The target is small ribosomal subunit protein eS12, from Bilateria.

Target sequence: MAEEGSPAGGVMDVNTALPEVLKTALIHDGLAPGIREAAKALDKRQAHLCVLAANCDEPMYVKLVEALCAEHQINLIKVDDNKKLGEWVGLCKIDREGKPRKVVGCSCVVVKDYGKESQAKDVIEEYFKSKK

Starting antibody Fv, numbered sequentially along each chain: VH: QVQLVQSGAEVKKPGSSVKVSCKASGYTFTSGVISWVRQAPGQGLEYLGYISPRSGFTNYNEKFKGRVTITADKSTSTAYMELSSLRSEDTAVYYCARDGGSDDDDDDEYVWGQGTMVTVSS VL: DVVMTQSPLSLPVTLGQPASISCRSSQSLDNPLLGTKLNWFQQRPGQSPRRLIYKASNRDSGVPDRFSGSGSGTDFTLKISRVEAEDVGVYYCMQSKFMPLTFGQGTKLEIK

The predicted pose of the binder on its target:
């Protein structure tokens, strides 16, 4: 069985679920975006999940966040594009056609509160349960 | 003023379970985590785990994983710790503690409950 | 788990004299963004613990200035400049960098 991804037939995989989880958390003011805010949330033990962009310009800060997640035993997902992460956490403007514009890249975000129950949240949680 | 009031002392038989409550007042219950710590008679402090009441997220000390369950009820501002399959070694005072708010300057009150004695004996 | 080692475990002190308690961790507690994650607690006889110091050297609210903390990395010290009768109790260091949180064995301070 594949270690990642959902079965076919309309079931979400991790890559599809993550943007939905982040958007739901954003609506409920449950995100700590940026390396400084993410580190503070981890330190205060308010983090559920950490999302880290692999293409960060500051590899030292990426390593610090990775270490914080390990030290606090917080689940970590890496994504390959900080611009996509920035879009998912609302660091952009929406033009009149509904398209994101002026996207600010985001190297790291912590989820403090998923907001509401969702299929996407369940997919993320099951992913981490299967890896233990 | 921040205050944590715990449920009363309990005497339990080996193999049973205990559930200790911790009622918070004087602050926004969802603004900080509730940790659980125990102290066996004449011994030091041992960490059990925590809950974030905002989200329900928990993290348990691996030593107790599978036996400890920490929960929180936002409507009553109360956290609970349940320890199952009790043994005589679980005899201890159990404390809840509030650690921090969302403020990133370390201004937060660190407050402990009064403790709950749990005695496990045949 | 990170091991926290205190010394001495028993500390008789003459009233009005200074006291010093050492704590060593098995791993560095420093974080370049968040500071040093070392805490000191006081437990008076029959009472719940009370935090005295956080981030190795910051006094908690309401803690008298005769208490001071110092250290970084793996070596830490709590000092009481002039011991008072109310200072009798057990003192614990605790690291908050690594889960699970871990405490030292405790140092019992007594008036001799």
């Amino acid at each position: 069985m594949a270690e990642e991804g959902s079965p076919a037939g309309g079931v979400m995989d991790v890559n599809t679920a993550l943007p939905e989880v982040l958007k739901t958390a954003l609506i409920h003011d449950g995100l700590a975006p940026g390396i400084r805010e993410a580190a503070k949330a981890l330190d205060k033990r308010q983090a559920h999940l950490c999302v880290l962009a692999a293409n960060c310009d500051e590899p030292m800060y990426v390593k610090l966040v990775e270490a914080l997640c390990a030290e606090h035993q917080i689940n970590l997902i890496k994504v390959d594009d900080n611009k996509k992460l920035g879009e998912w956490v609302g660091l952009c403007k929406i033009d009149r056609e509904g398209k994101p514009r002026k996207v600010v890249g985001c190297s790291c975000v912590v989820v403090k509160d998923y907001g509401k129950e969702s299929q996407a949240k369940d997919v993320i949680e099951e992913y981490f349960k299967s890896k233990k | 003023q921040v205050q944590l009031v715990q449920s009363g002392a309990e005497v339990k038989k080996p193999g049973s379970s205990v559930k200790v409550s911790c009622k918070a007042s004087g602050y926004t219950f969802t603004s900080g985590v509730i940790s659980w710590v125990r102290q066996a008679p004449g011994q030091g402090l041992e960490y059990l785990g925590y809950i974030s009441p905002r989200s329900g997220f928990t993290n348990y000390n691996e030593k107790f994983k599978g036996r400890v369950t920490i929960t929180a009820d936002k409507s009553t501002s109360t956290a609970y710790m349940e320890l199952s399959s009790l043994r005589s070694e679980d005899t201890a005072v159990y404390y809840c503690a509030r650690d921090g708010g969302s403020d990133d300057d370390d201004d937060d009150e660190y407050v402990w409950g009064q403790g709950t004695m749990v005695t496990v004996s045949s | 788990d990170v091991v926290m080692t205190q010394s001495p475990l028993s500390l008789p002190v003459t009233l009005g004299q200074p006291a010093s308690i050492s704590c060593r961790s098995s791993q560095s507690l420093d974080n370049p963004l968040l500071g040093t994650k070392l805490n000191w607690f006081q437990q008076r006889p029959g009472q719940s613990p009370r935090r005295l110091i956080y981030k190795a050297s910051n006094r908690d609210s309401g803690v008298p200035d005769r208490f001071s903390g110092s250290g970084s990395g793996t070596d830490f010290t709590l000092k009481i400049s002039r011991v008072e009768a109310e200072d009798v109790g057990v003192y614990y260091c605790m690291q908050s960098k690594f889960m699970p949180l871990t405490f030292g064995q405790g140092t019992k301070l007594e008036i001799k």

All structures and binding changes here come from a model's prediction of each variant's interface, and none is measured.

## Trial 1: heavy Y50K

Heavy Tyr50, in CDR-H2, rests against target Arg45. The computed result for Y50K is much weaker binding, and the model cannot place the antibody reliably. Lysine probably does poorly because it removes an aromatic face and brings a positive charge near the arginine.

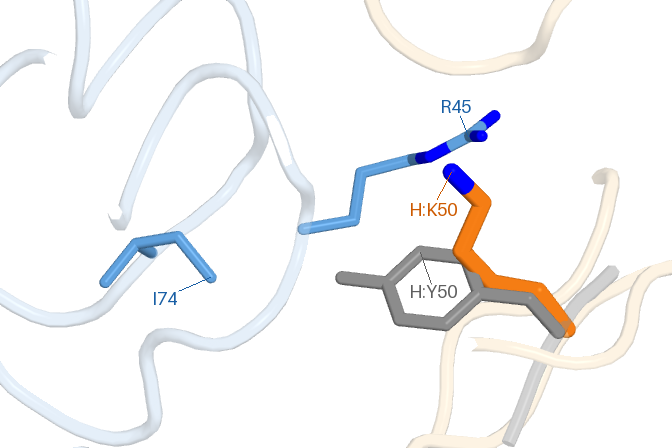
Heavy Y50K is overlaid on the earlier pose near target Arg45 and Ile74, with the old side chain gray, the new one orange and target residues blue. Only one of the repeated predictions is pictured each time, with dashes for its possible hydrogen bonds; the description keeps to bonds found in a majority of the models.

## Trial 2: heavy N59E/D108G

Heavy Asn59 in CDR-H2 hydrogen-bonds to target Gln73 and the His72 backbone, while heavy Asp108 in CDR-H3 only grazes target Lys44. N59E/D108G is expected to weaken binding greatly. No dependable pose emerges. Glutamate cannot donate hydrogen bonds as asparagine does, and glycine may loosen its loop, but the two effects cannot be separated.

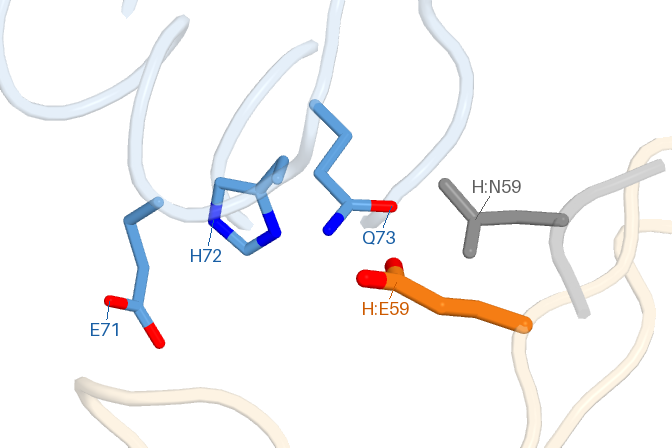
Heavy N59E is shown with target Glu71, His72 and Gln73.

## Trial 3: heavy V33S/R54Y

Heavy Val33 in CDR-H1 touches target Arg45. Heavy Arg54 in CDR-H2, though close to the positive target Lys112, forms a salt bridge with target Asp113 and hydrogen-bonds to the target backbone at His28 and Asp29. By prediction, the V33S/R54Y variant should bind far less tightly than the running best. Its placement is uncertain. Losing the arginine's polar contacts is a plausible cause, though this trial alone isolates neither mutation.

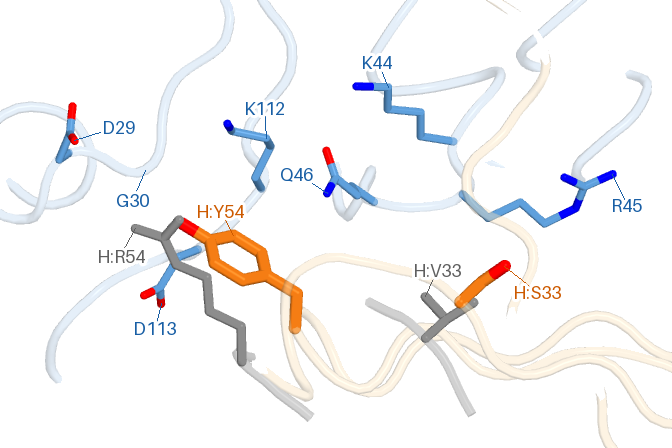
Heavy V33S/R54Y is shown with target residues including Asp29, Arg45, Lys112 and Asp113.

## Trial 4: heavy Y50E/light L33E

Heavy Tyr50 meets target Arg45, and light Leu33 in CDR-L1 lies against target Leu64. The prediction places the double mutation far below the running best, with no trustworthy structure. A charge complementary to target Arg45 is not enough in this pair. The cost may come from the lost ring, from an acid beside a hydrophobic surface, or from both.

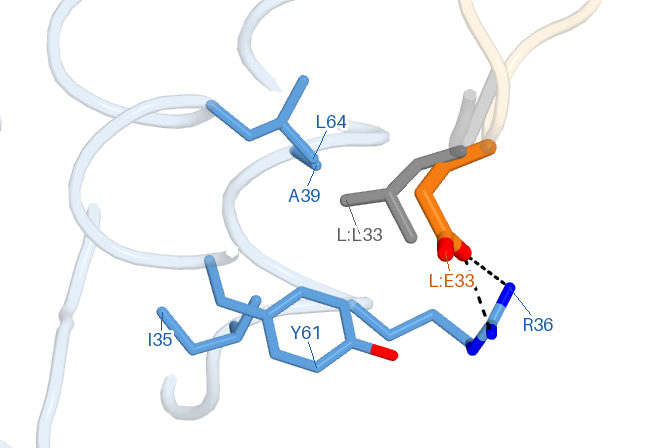
Light L33E is shown with target Ile35, Arg36, Ala39, Tyr61 and Leu64.

## Trial 5: heavy R54K

Lysine replaces heavy Arg54, which links target Asp113 with the backbone of target His28 and Asp29. With R54K, the antibody is expected to bind less tightly. The lysine only brushes target Asp113, losing the salt bridge and backbone bonds, although light Leu33 gains contact with target Ala39. The site seems to need arginine's reach and branched hydrogen-bond donors as well as its charge.

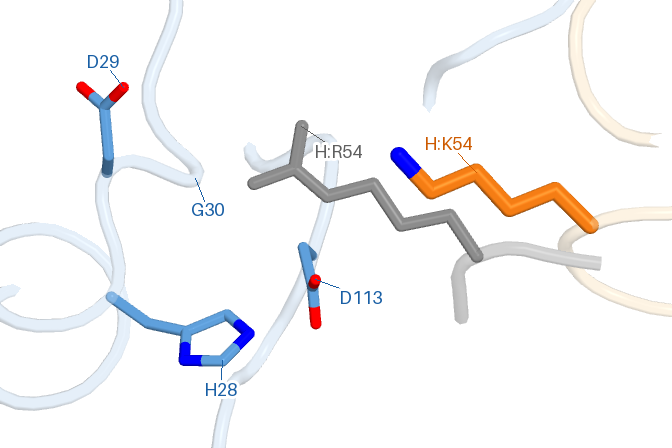
Heavy R54K is shown with target His28, Asp29, Gly30 and Asp113.

## Trial 6: heavy F57Y

Heavy Phe57 in CDR-H2 sits against target His48 and Ile74. Binding is computed to be weaker for F57Y. The tyrosine keeps target Ile74 and hydrogen-bonds to the target backbone at His72 and Gln73, but leaves His48. Heavy Arg54 also loses its bond to target Asp29, while light Leu33 picks up target Ala39. Accommodating the hydroxyl may shift CDR-H2 at a cost the new bonds do not repay.

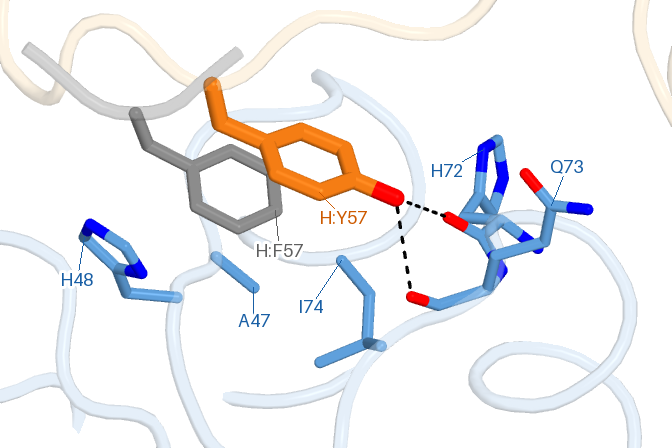
Heavy F57Y is shown with target His48, His72, Gln73 and Ile74.

## Trial 7: light P32N

Light Pro32 in CDR-L1 contacts target Leu64. P32N is expected to leave binding about as it is, and is not kept. The asparagine finds no stable partner on the target, which suggests that the proline's contact contributes little.

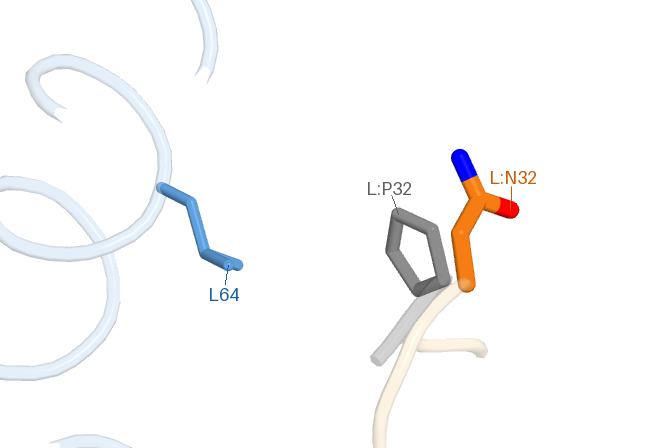
Light P32N is shown with target Leu64.

## Trial 8: heavy V33S

Heavy Val33, next to target Arg45, now changes alone. The modelled V33S variant should bind more tightly, and it becomes the running best. Serine still touches target Arg45, while heavy Tyr50 and Asn59 now lie against target His72, with the tyrosine also hydrogen-bonding to it. A smaller side chain may let these neighbours settle closer. The result also points to R54Y, alone or through the pairing, as the liability in trial 3.

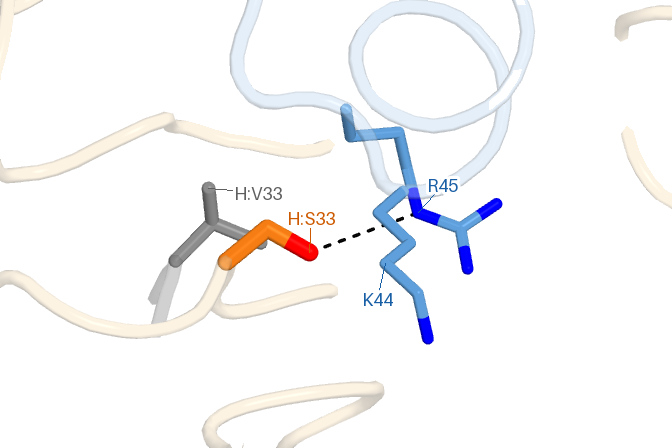
Heavy V33S is shown with target Lys44 and Arg45.

## Trial 9: light L33M/M99S

In the running best, light Leu33 touches target Tyr61 and Leu64 and makes a backbone hydrogen bond to target Arg36. Light Met99 in CDR-L3 contacts target Glu71 and His72, with a backbone hydrogen bond to the former. Predicted binding for L33M/M99S falls far below the running best, and the model settles on no clear arrangement. Serine may give up useful packing, or a flexible methionine may fit less well than leucine.

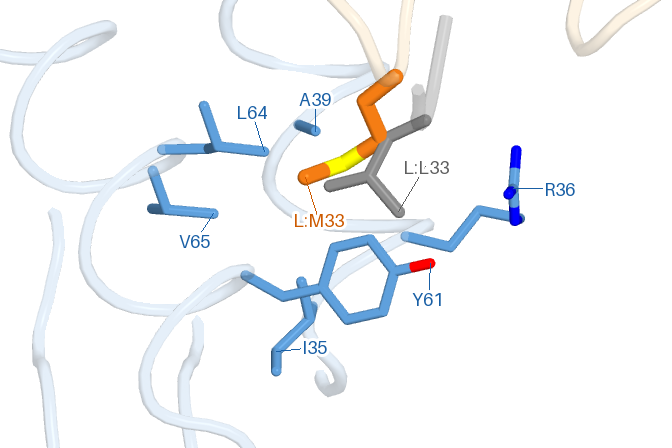
Light L33M is shown with target residues including Arg36, Tyr61 and Leu64.

## Trial 10: light N31V

Light Asn31 in CDR-L1 makes only glancing contact with target Leu64. With N31V, the antibody is expected to bind about as tightly, so asparagine stays. Valine is equally peripheral, while light Pro32 loses contact with target Leu64 and light Leu34 with target Leu68. This loop appears to tolerate some rearrangement.

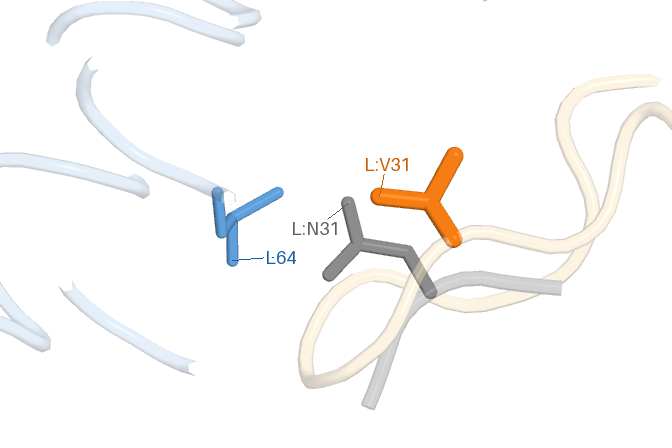
Light N31V is shown with target Leu64.

## Trial 11: heavy S33D

Heavy Ser33, carried forward from trial 8, adjoins target Arg45. The computation for S33D gives much weaker binding and no reliable complex. An acid beside arginine looks attractive, but heavy Asp99 already pairs with that residue in the starting design. A second carboxylate may repel the first or be costly to bury.

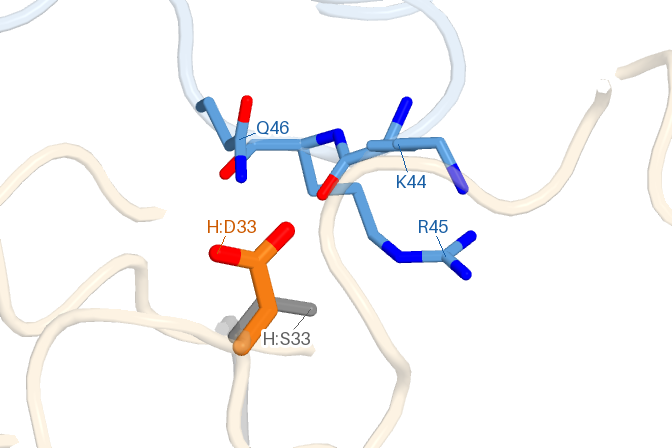
Heavy S33D is overlaid on the earlier pose near target Lys44, Arg45 and Gln46.

## Trial 12: heavy Y50L

Heavy Tyr50 now contacts target Arg45 and His72 and hydrogen-bonds to the histidine. Y50L is expected to weaken binding sharply, and the binding geometry is unresolved. Since lysine, leucine and, in a pair, glutamate all fare poorly, the position probably needs tyrosine's broad ring, and hydrophobicity alone seems insufficient.

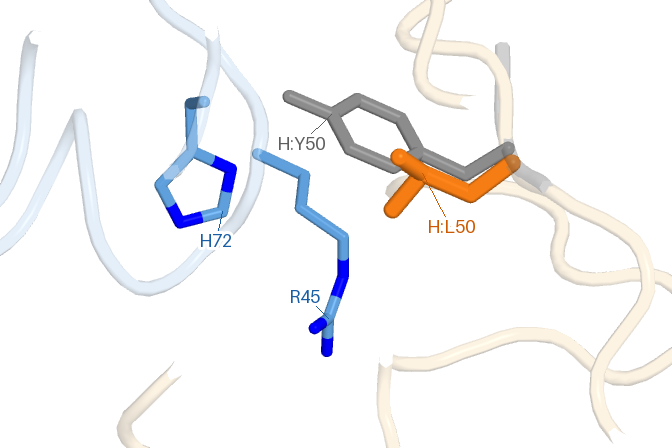
Heavy Y50L is overlaid on the earlier pose near target Arg45 and His72.

## Trial 13: heavy S55D/light N31H

Heavy Ser55 in CDR-H2 touches and hydrogen-bonds to target His48, while light Asn31 just reaches target Leu64. The model indicates that this variant should bind far less tightly than the running best. It offers no firm pose to explain why. Aspartate could be repelled by nearby target Asp113, but a bulky histidine in the light chain may also contribute.

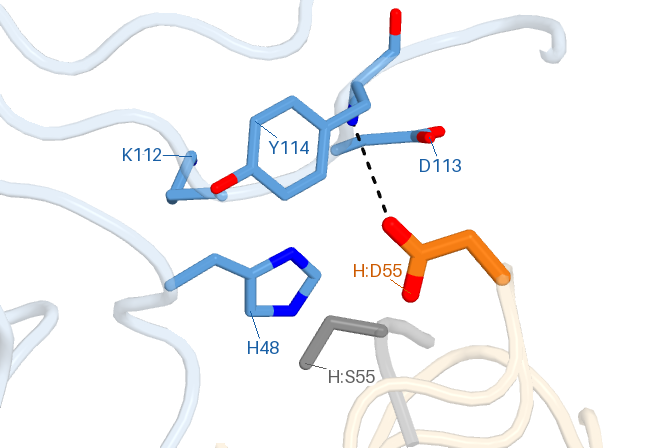
Heavy S55D is shown with target His48, Lys112, Asp113 and Tyr114.

## Trial 14: light L33I/K37T

Light Leu33 lies against target Tyr61 and Leu64, and light Lys37, also in CDR-L1, forms a salt bridge with target Asp43. The prediction puts L33I/K37T below the running best. Isoleucine contacts target Arg36, Ala39, Tyr61 and Leu64, though without the backbone bond to Arg36. Threonine scarcely reaches target Asp43, which gains a hydrogen bond from the heavy Ser102 backbone. The lost salt bridge is a plausible cause, but neither mutation is tested alone.

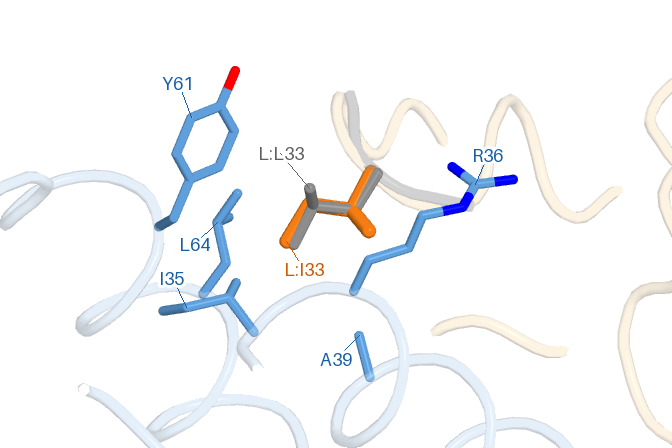
Light L33I is shown with target Ile35, Arg36, Ala39, Tyr61 and Leu64.

## Trial 15: light L34I/F98S

Light Leu34 in CDR-L1 contacts target Ala39, Lys40, Asp43 and Leu68, and light Phe98 in CDR-L3 rests on target Glu71. With L34I/F98S, the antibody is expected to bind more tightly, and both mutations join the running best.

Isoleucine keeps all those partners except target Lys40, and serine still meets target Glu71. Light Met99 gains a backbone-to-backbone hydrogen bond with target Glu71, light Asn31 reaches target Leu68, and heavy Asn59 hydrogen-bonds to target Gln73. Meanwhile heavy Tyr50 releases target His72, and heavy Ser55 no longer rests on target His48. Reshaping the two light-chain loops may seat them better against the target's helices, though the credit cannot be divided.

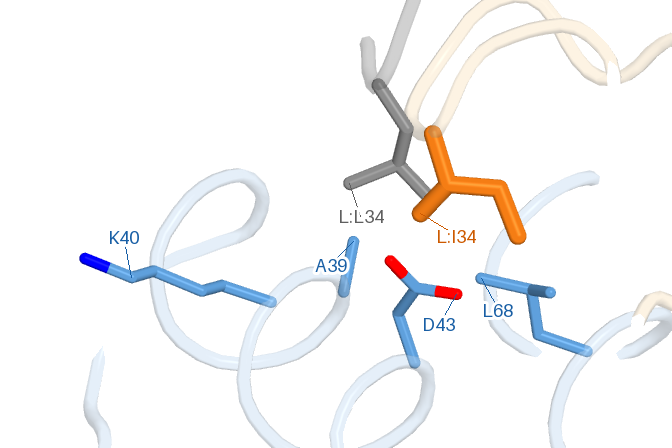
Light L34I is shown with target Ala39, Lys40, Asp43 and Leu68.

## Trial 16: light S98K

The newly introduced light Ser98 touches target Glu71. Computed binding for S98K is essentially unaltered, so serine stays. Lysine touches the same glutamate without forming a salt bridge, perhaps because light Lys97 already supplies one.

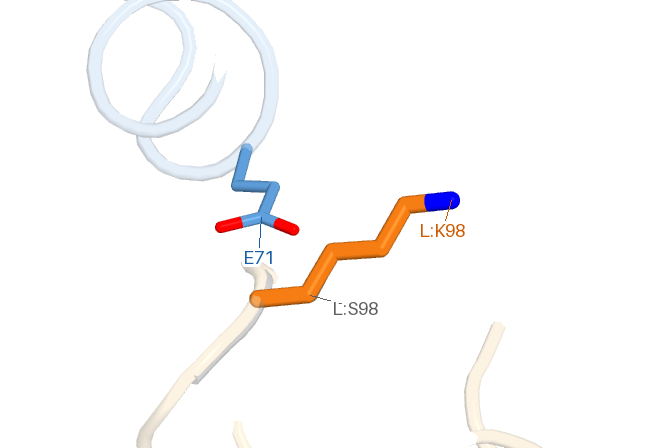
Light S98K is shown with target Glu71.

## Final design

The overall best is the trial 15 design, with heavy V33S and light L34I/F98S. It is predicted to bind far better than the start, with a confidently modelled interface.

Final sequence: VH: QVQLVQSGAEVKKPGSSVKVSCKASGYTFTSGSISWVRQAPGQGLEYLGYISPRSGFTNYNEKFKGRVTITADKSTSTAYMELSSLRSEDTAVYYCARDGGSDDDDDDEYVWGQGTMVTVSS VL: DVVMTQSPLSLPVTLGQPASISCRSSQSLDNPLIGTKLNWFQQRPGQSPRRLIYKASNRDSGVPDRFSGSGSGTDFTLKISRVEAEDVGVYYCMQSKSMPLTFGQGTKLEIK

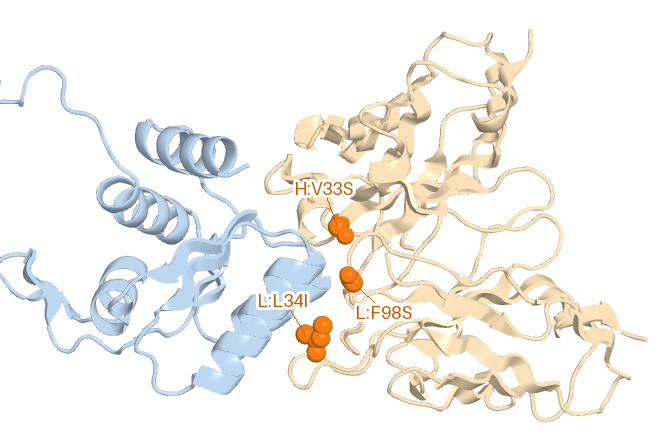
The whole final complex shows the target in pale blue, the antibody in pale orange and the side chains that differ from the start as orange spheres.

## What this target wants

On the heavy chain, the predictions favor surrounding target Arg45 with the ring of heavy Tyr50 and the carboxylate of heavy Asp99, with a small, neutral serine at heavy position 33. They favor heavy Arg54 for target Asp113 and the His28 and Asp29 backbone, heavy Phe57 against target His48 and Ile74, and probably the amide of heavy Asn59 for target Gln73.

On the light chain, the favored design lays aliphatic Leu33 and Ile34 on the helical surface formed by target Ile35, Ala39, Tyr61, Leu64 and Leu68. Light Lys37 and Lys97 pair with target Asp43 and Glu71 respectively, and light Met99 lies along target Glu71 to Gln73. Light positions 31, 32 and 98 each tolerate the single substitution tried.

The predictions argue against replacing heavy Tyr50, adding an acid at heavy position 33, and even the conservative heavy swaps R54K and F57Y. Less certainly, because the mutations come in pairs, they disfavor acids at heavy positions 55 and 59 or light position 33, and shortening light Lys37 or Met99.